# Reading a nanobody interface with glutaredoxin

The target, a bacterial glutaredoxin: MPQIEIYTQPGCPYCIRAVGLLESKKVDFKEINAPRGTKEREESIERSGGRTTVPQVFVDGQLIGGCDDLMALERQGQLDAKLGLG

The starting nanobody: ELQLVESGGGLVQAGGSLTVSCAASGRAFSEYLMAWSRQAPGKERELVAGILISGRTFYADTVKGRFTISRDNAKNTLYLQMNSLKPEDTAMYYCAAKDEYSTDPSNVFEYWGQGTQVTVSG

Computed backbone of the complex, before any changes:
């Protein structure tokens, strides 16, 4: 089972969309609450190599992107493979 | 607005060390996420190192353990100490800055310097 992590914040429409997509895939994932000014946001910035926005999604420690990146992967038929669904 | 001017580039032999600096002018230097990027001829720019407002740092895998980013907010200066230099480190090194709280989904850096050339021979 791949380890999926997503950094989010409350009230974020992009986060809601990204979480919704992951839920539709029926994968287990860890949601990390990362409001601005928190250590969790700093962690997201550090792990993504400087991306300051949320959401940011990681699979087995590798950045796969934010909301637009997930949506693009889904439209291209590539998201299932990135999530380890075959 | 922030203006960035790099300096300290030059020719150095493989295995050597070099420090490049970035002088910032403009208010609020301490409020930016600062980074070094590099571009070799025919290659895309690659982010080399970054430093958050808190002082937390991150590095590209290709330079971890060899390069150190630091900032001096009193002098409005960003540094990159480069040790154990290799010919593949040859590039134009750029200082960059962005609002750490930017909501821009492109995540691009907003301010860039003109670059300083580092050439590693040998």
């Amino acid at each position: 089972m791949p380890q999926i992590e997503i950094y989010t914040q409350p009230g974020c429409p992009y986060c809601i969309r990204a979480v919704g997509l992951l839920e539709s895939k029926k994968v287990d994932f860890k949601e990390i609450n990362a409001p601005r000014g928190t250590k969790e946001r700093e962690e997201s910035i550090e792990r993504s190599g400087g991306r300051t926005t949320v959401p940011q999604v990681f699979v087995d420690g590798q950045l796969i992107g934010g909301c637009d990146d997930l949506m693009a992967l889904e439209r291209q038929g590539q998201l299932d493979a990135k999530l380890g669904l075959g | 607005e922030l203006q960035l001017v790099e300096s300290g580039g030059g020719l150095v032999q493989a295995g050597g060390s070099l420090t490049v600096s970035c002088a910032a002018s403009g208010r609020a230097f301490s409020e930016y996420l600062m980074a070094w990027s590099r571009q070799a001829p025919g290659k895309e720019r690659e982010l080399v190192a970054g430093i958050l407002i808190s002082g937390r740092t991150f590095y590209a895998d290709t330079v971890k353990g060899r390069f150190t980013i630091s900032r001096d907010n009193a002098k409005n200066t960003l540094y990159l100490q480069m040790n154990s230099l290799k010919p593949e480190d040859t590039a134009m090194y750029y200082c960059a800055a962005k609002d750490e709280y930017s909501t821009d989904p492109s995540n691009v850096f907003e301010y860039w310097g003109q670059g300083t050339q580092v050439t590693v021979s040998g």

The site on the target centres on a helix bearing acidic E42, E43 and E46, hydrophobic I45, and basic K39 and R41. Two target loops flank it, one containing R36 and G37, the other running from G49 to T53. The nanobody approaches mainly through its binding loops CDR2 and CDR3.

All structures and binding outcomes here are computed predictions, and none has been measured. Each variant is compared with its parent, the best design so far. Mutations are always in the binder, and numbering is sequential along each chain, with no antibody scheme applied.

## E100Q

In CDR3, E100 rests against target I45, close to the like charge of E42. Is the E100Q variant predicted to bind less or more avidly than its parent?

More avidly, and it becomes the parent. Q100 keeps the packing and hydrogen-bonds to target E42, so the neutral amide probably turns a repulsion into an attraction. Binder K98 shifts its hydrogen bond from target T52 to the G50 backbone, while binder Y101 gains a bond to the target's G37 backbone and packing against R41.

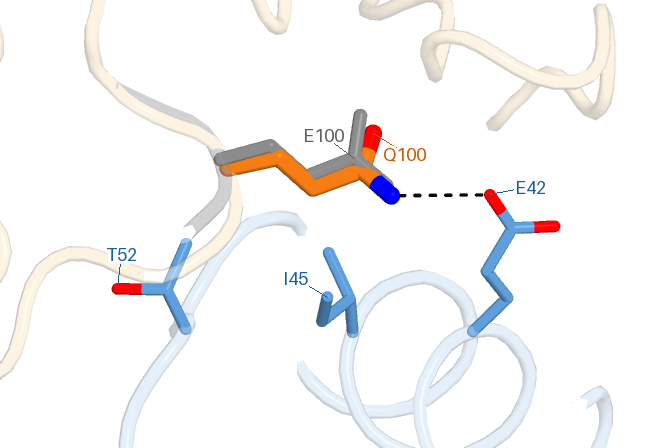
E100Q with target E42, I45 and T52, showing the old side chain in gray, the new one in orange and target residues in blue. Dashes in these pictures mark polar contacts in a single prediction; the text goes by what most predictions agree on, which may be fewer bonds.

## F109W

F109 in CDR3 has no steady contact with the target. If F109W goes in, is the modelled complex more or less stable?

Less stable, so the parent stays. W109 reaches target T52, binder L47 and I53 gain contacts, and K98 returns to its earlier hydrogen bond. However, Q100 loses its hold on target E42 and I45, which may outweigh those gains.

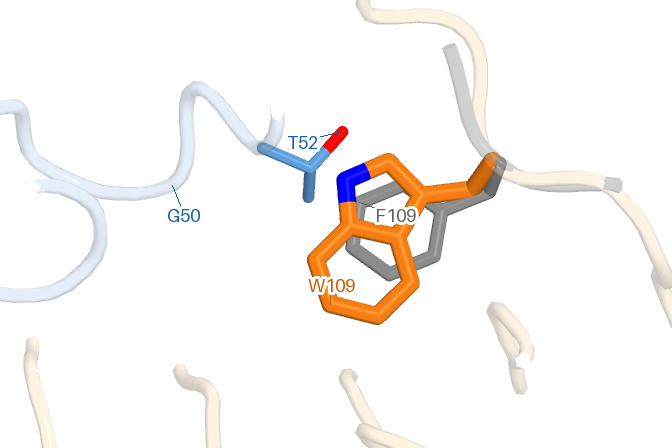
F109W with target G50 and T52, the parent laid onto the variant's pose.

## F58S and D99L

F58 in CDR2 lies against target E46, G49 and G50, while D99 in CDR3 only grazes target T52. In what direction, if any, do F58S and D99L move predicted binding?

Sharply downward. S58 retains only target E46, L99 remains marginal, and binder S102 and N107 lose hydrogen bonds to target T52 and T53. Removing a flat ring from the exposed glycine backbone is a plausible cause, though D99L may contribute.

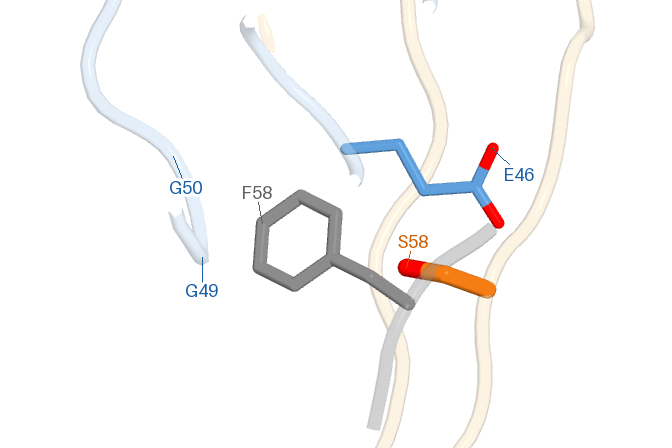
F58S with target E46, G49 and G50.

## L52Y and D99I

L52 in CDR2 nestles against target E42 and I45, and binder D99 brushes target T52. Would you expect the variant with L52Y and D99I to bind less or more avidly?

Far less avidly, in the prediction. No reliable pose emerges, so there are no new contacts to read. Tyrosine may be too bulky for the leucine's place, or losing aspartate may disturb CDR3.

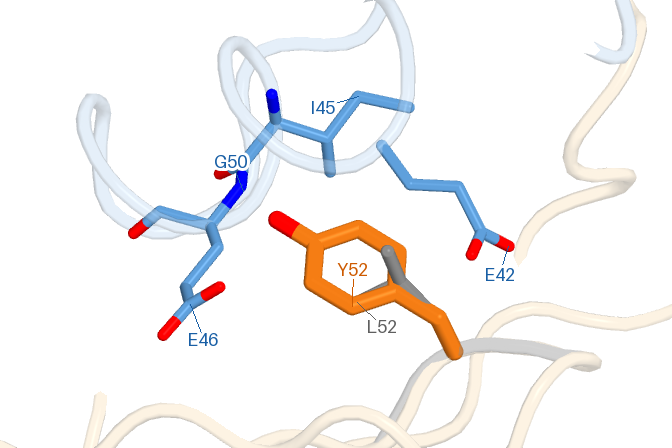
L52Y laid onto the parent's pose, with target E42, I45, E46 and G50.

## F58L and D104E

Binder F58 covers target E46 and the glycine pair, while D104 in CDR3 hardly reaches target T53. With F58L and D104E, is the computed complex more or less stable?

Much less stable, with no dependable binding geometry. Leucine is hydrophobic but lacks a broad, flat face, which may matter over glycines. Its effect cannot be separated from that of D104E.

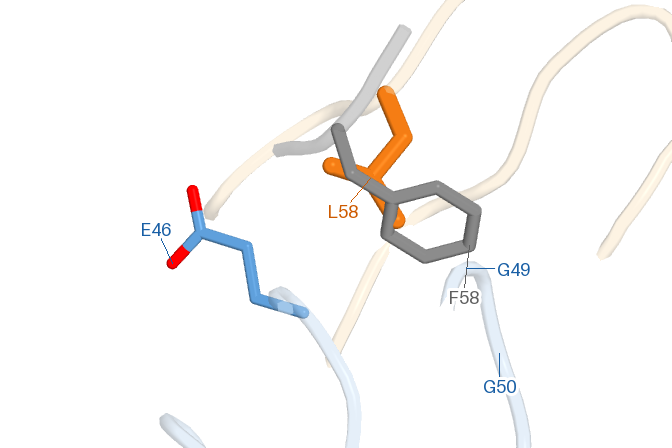
F58L with target E46, G49 and G50.

## S54N and K98E

S54 in CDR2 hydrogen-bonds to target E42. K98 in CDR3 bonds to the target's G50 backbone and leans on T52. Which way do S54N and K98E move predicted binding?

Steeply downward, and the binder cannot be placed with confidence. Glutamate cannot donate a hydrogen bond as lysine does, and the longer asparagine may fit poorly beside the helix. Either could be responsible.

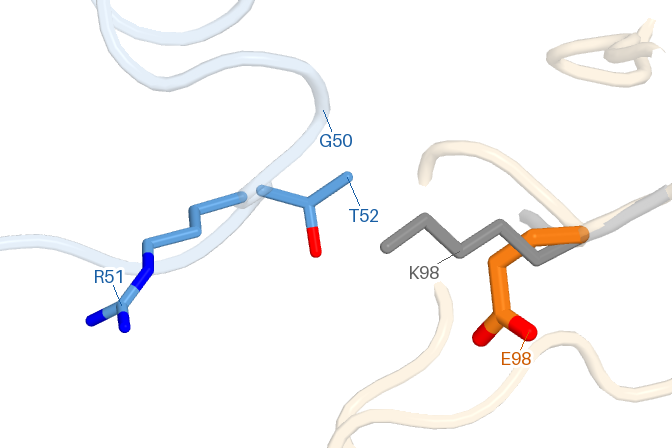
K98E laid onto the parent's pose, with target G50, R51 and T52.

## R56E and K98Q

R56 in CDR2 lies along the acidic helix and forms a salt bridge with target E46, while binder K98 holds target G50 and T52. Is the variant with R56E and K98Q modelled to bind less or more avidly?

Far less avidly, and its pose is uncertain. Two positive charges disappear and a negative one arrives beside the target's glutamates, making repulsion a likely part of the explanation.

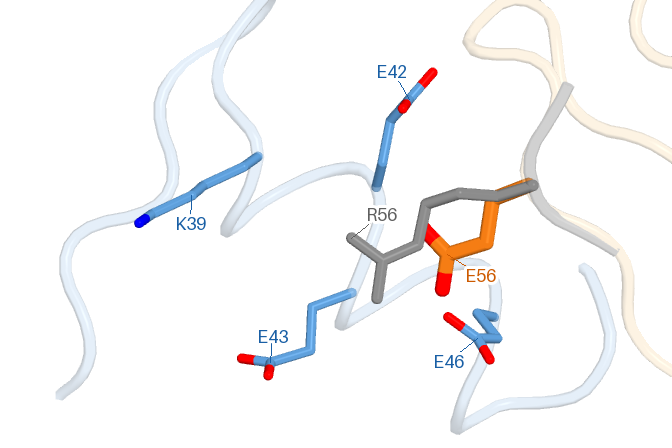
R56E laid onto the parent's pose, with target K39, E42, E43 and E46.

## S54G and S102P

Binder S54 bonds to target E42, and S102 in CDR3 uses its backbone to bond to target T52. If S54G and S102P go in, does the predicted complex gain or lose stability?

It loses stability. G54 scarcely meets target E42, and P102 merely rests on target T52. Glycine has no hydroxyl and proline no backbone NH, which probably explains the missing bonds. New packing between binder P105 and target Y14 does not appear to compensate.

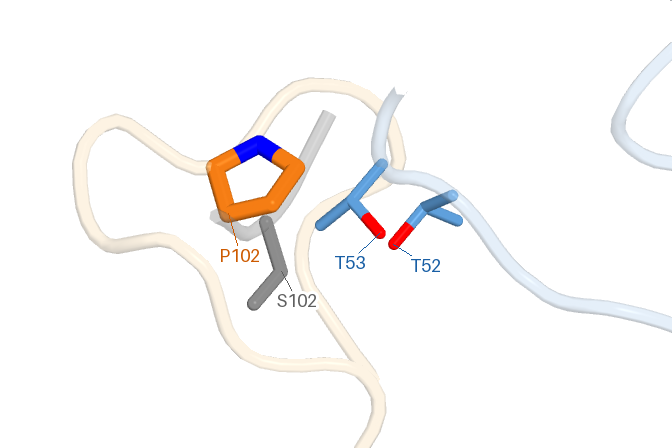
S102P with target T52 and T53.

## L52Y and P105Q

Binder L52 sits against target E42 and I45, while P105 in CDR3 skims target T53 and D68. Where do L52Y and P105Q take computed binding?

Far downward, leaving no trustworthy pose. Both variants containing L52Y fare badly, which suggests crowding against the helix, although neither tests the tyrosine alone.

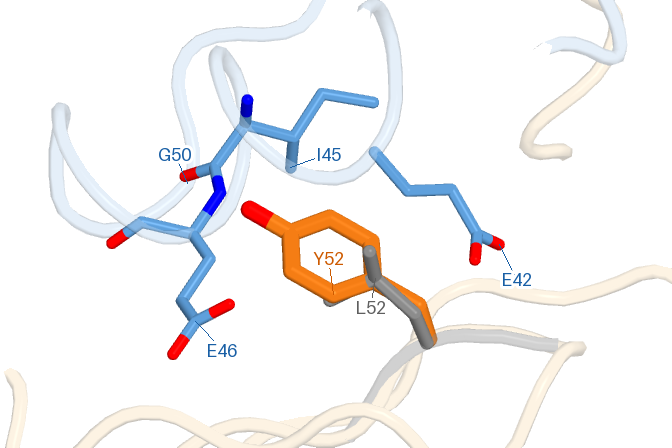
L52Y laid onto the parent's pose, with target E42, I45, E46 and G50.

## S106R and V108R

Neither S106 nor V108 in CDR3 makes lasting contact with the target. Can you tell whether S106R and V108R should make the nanobody bind less or more avidly?

More avidly, by prediction, and both join E100Q in the parent. Neither arginine steadily touches the target, so contacts do not explain the gain. Altered loop preferences or longer-range electrostatics are possibilities.

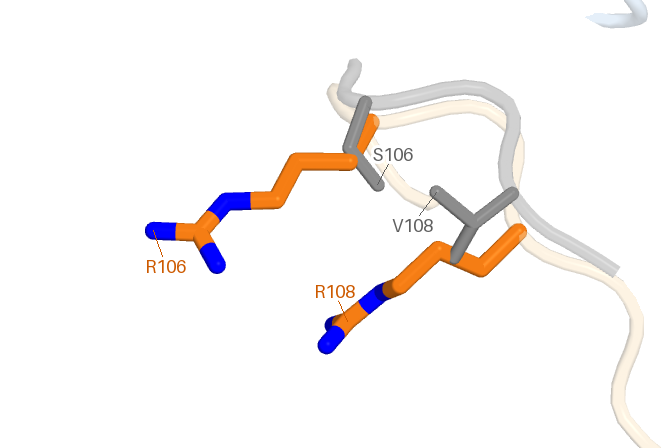
S106R and V108R, with no target residue close enough to draw.

## S102T

Binder S102 makes its backbone hydrogen bond to target T52. If S102T adds a methyl group here, is the modelled complex more or less stable?

Less stable. T102 keeps the bond, so the contacts offer no explanation. A branched side chain may suit this part of the loop less well than the smaller serine.

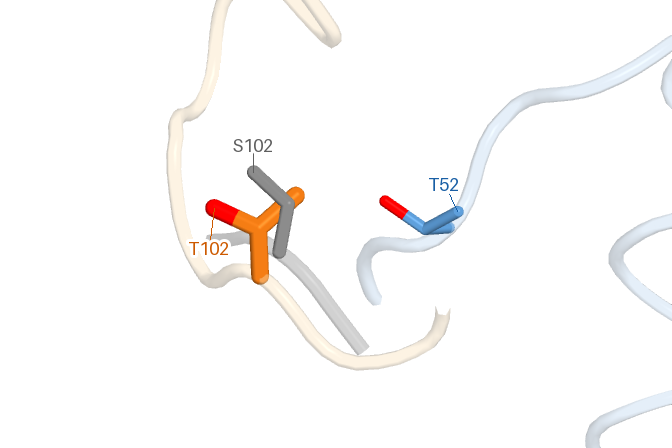
S102T with target T52.

## I53T and F109W

I53 in CDR2 only grazes target E42, and binder F109 has no steady partner on the target. In what direction do I53T and F109W move predicted binding?

Upward, and both are carried forward. Neither new side chain makes steady target contact. L33 in CDR1 now packs against target I45, while binder Q100 loses its bond to target E42. F109W alone is unfavorable in the earlier parent, so its effect may depend on I53T or the added arginines, or I53T may simply outweigh it.

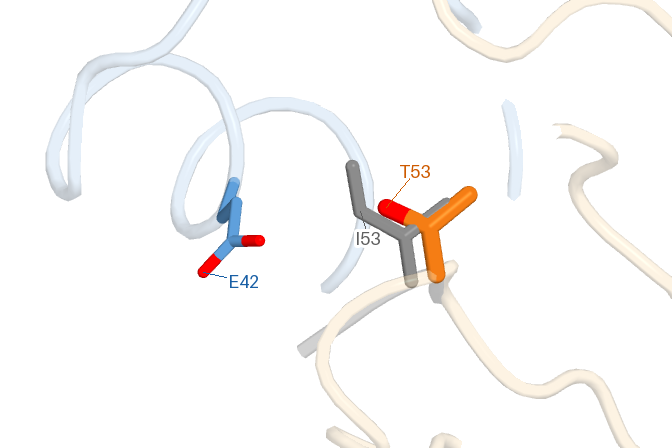
I53T with target E42.

## R56K and Q100F

Binder R56 touches target E42 and forms a salt bridge with E46, while binder Q100 rests on target I45. Is the variant with R56K and Q100F expected to bind less or more avidly?

Less avidly. K56 touches both glutamates but makes no salt bridge, and F100 lies against target E42 and I45. Target E46 gains contact with binder L52 and loses it with F58. Lysine may lack the geometry that arginine supplies, though placing a nonpolar ring beside an acid could also cost something.

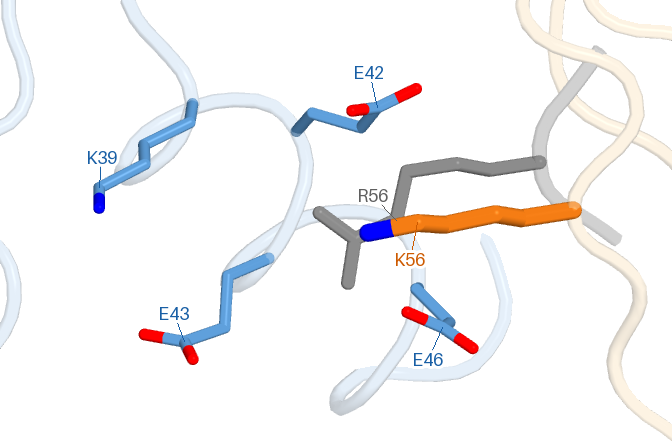
R56K with target K39, E42, E43 and E46.

## K98I and N107T

Binder K98 bonds to the target's G50 backbone. N107 in CDR3 lies against target R51 and hydrogen-bonds to the backbone of T52 and T53 and the side chain of T53. With K98I and N107T, is the computed complex more or less stable?

Much less stable. I98 keeps only its packing on target T52, and T107 loses steady contact. Binder S102 loses its bond and R56 its packing on target E42, while binder P105 meets target Y14 and R108 presses against the like-charged target R51. Stripping hydrogen bonds from the target loop probably drives the decline.

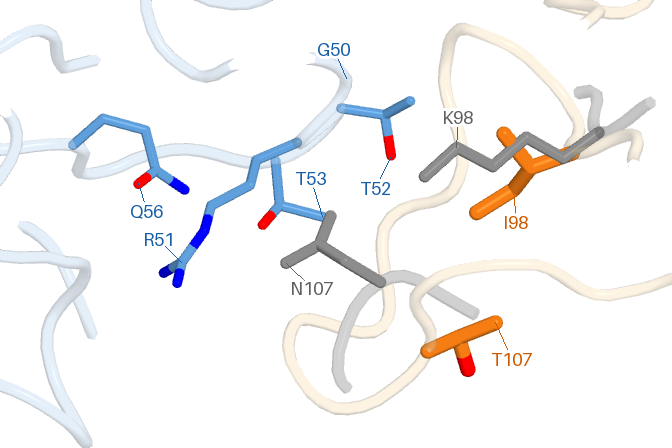
N107T and K98I with target G50, R51, T52, T53 and Q56.

## S102N and N107D

Binder S102 and N107 both bond to target T52, and N107 also bonds to target T53. Which way do S102N and N107D shift modelled binding?

Downward. N102 barely reaches the target loop. D107 packs against target R51 and T53 and bonds to T52, but no longer to T53, and binder L33 leaves target I45. Aspartate lacks the amide's donor group, which may weaken the network, as may the larger residue at 102.

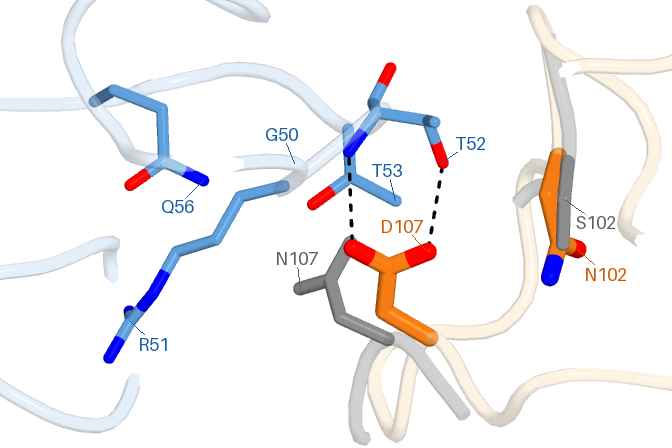
N107D and S102N with target G50, R51, T52, T53 and Q56.

## R56E and S102Y

Binder R56 pairs with target E46, and binder S102 with target T52. Is the variant with R56E and S102Y predicted to bind less or more avidly?

Far less avidly, without a credible pose. Glutamate probably repels the acidic helix, and tyrosine may crowd a position where serine fits, but their shares are unknown.

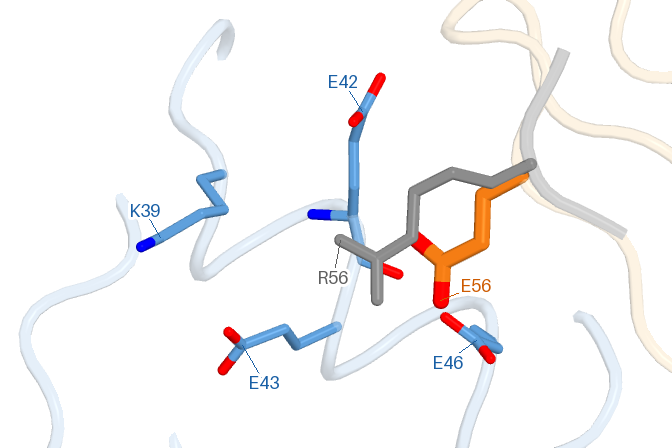
R56E laid onto the parent's pose, with target K39, E42, E43 and E46.

## What this target wants from a binder

The best design overall carries I53T, E100Q, S106R, V108R and F109W. It ranks far above the start in predicted binding, and its interface is modelled with confidence.

Its sequence: ELQLVESGGGLVQAGGSLTVSCAASGRAFSEYLMAWSRQAPGKERELVAGILTSGRTFYADTVKGRFTISRDNAKNTLYLQMNSLKPEDTAMYYCAAKDQYSTDPRNRWEYWGQGTQVTVSG

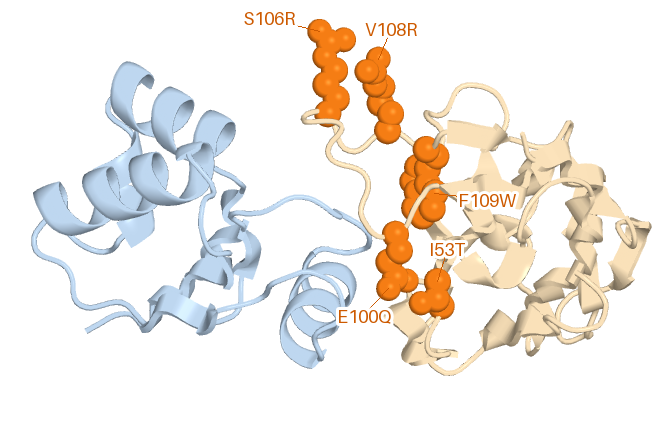
The whole final complex, with the target in pale blue, the binder in pale orange and side chains that differ from the start as orange spheres.

Along the target's acidic helix, the predictions favor binder R56 for its salt bridge, a small hydrogen-bond donor at 54, and neutral glutamine at 100. Binder leucines 33 and 52 cover target I45, while binder Y101 reaches target R36, G37 and R41.

Along the target loop from G49 to T53, they favor a flat aromatic ring at binder position 58, with hydrogen bonds from lysine at 98, the backbone of serine at 102 and the asparagine amide at 107. Away from steady contact, they favor arginines at 106 and 108 as a pair and, in that background, threonine at 53 together with tryptophan at 109.

The predictions argue against acids at binder positions 56 and 100, extra bulk at 52, replacing serine at 102, and giving up the ring at 58 or the donors at 98 and 107. The preferences for glutamine over glutamate at 100 and serine over threonine at 102 rest on single mutations. Most of the others come from paired mutations and are less certain.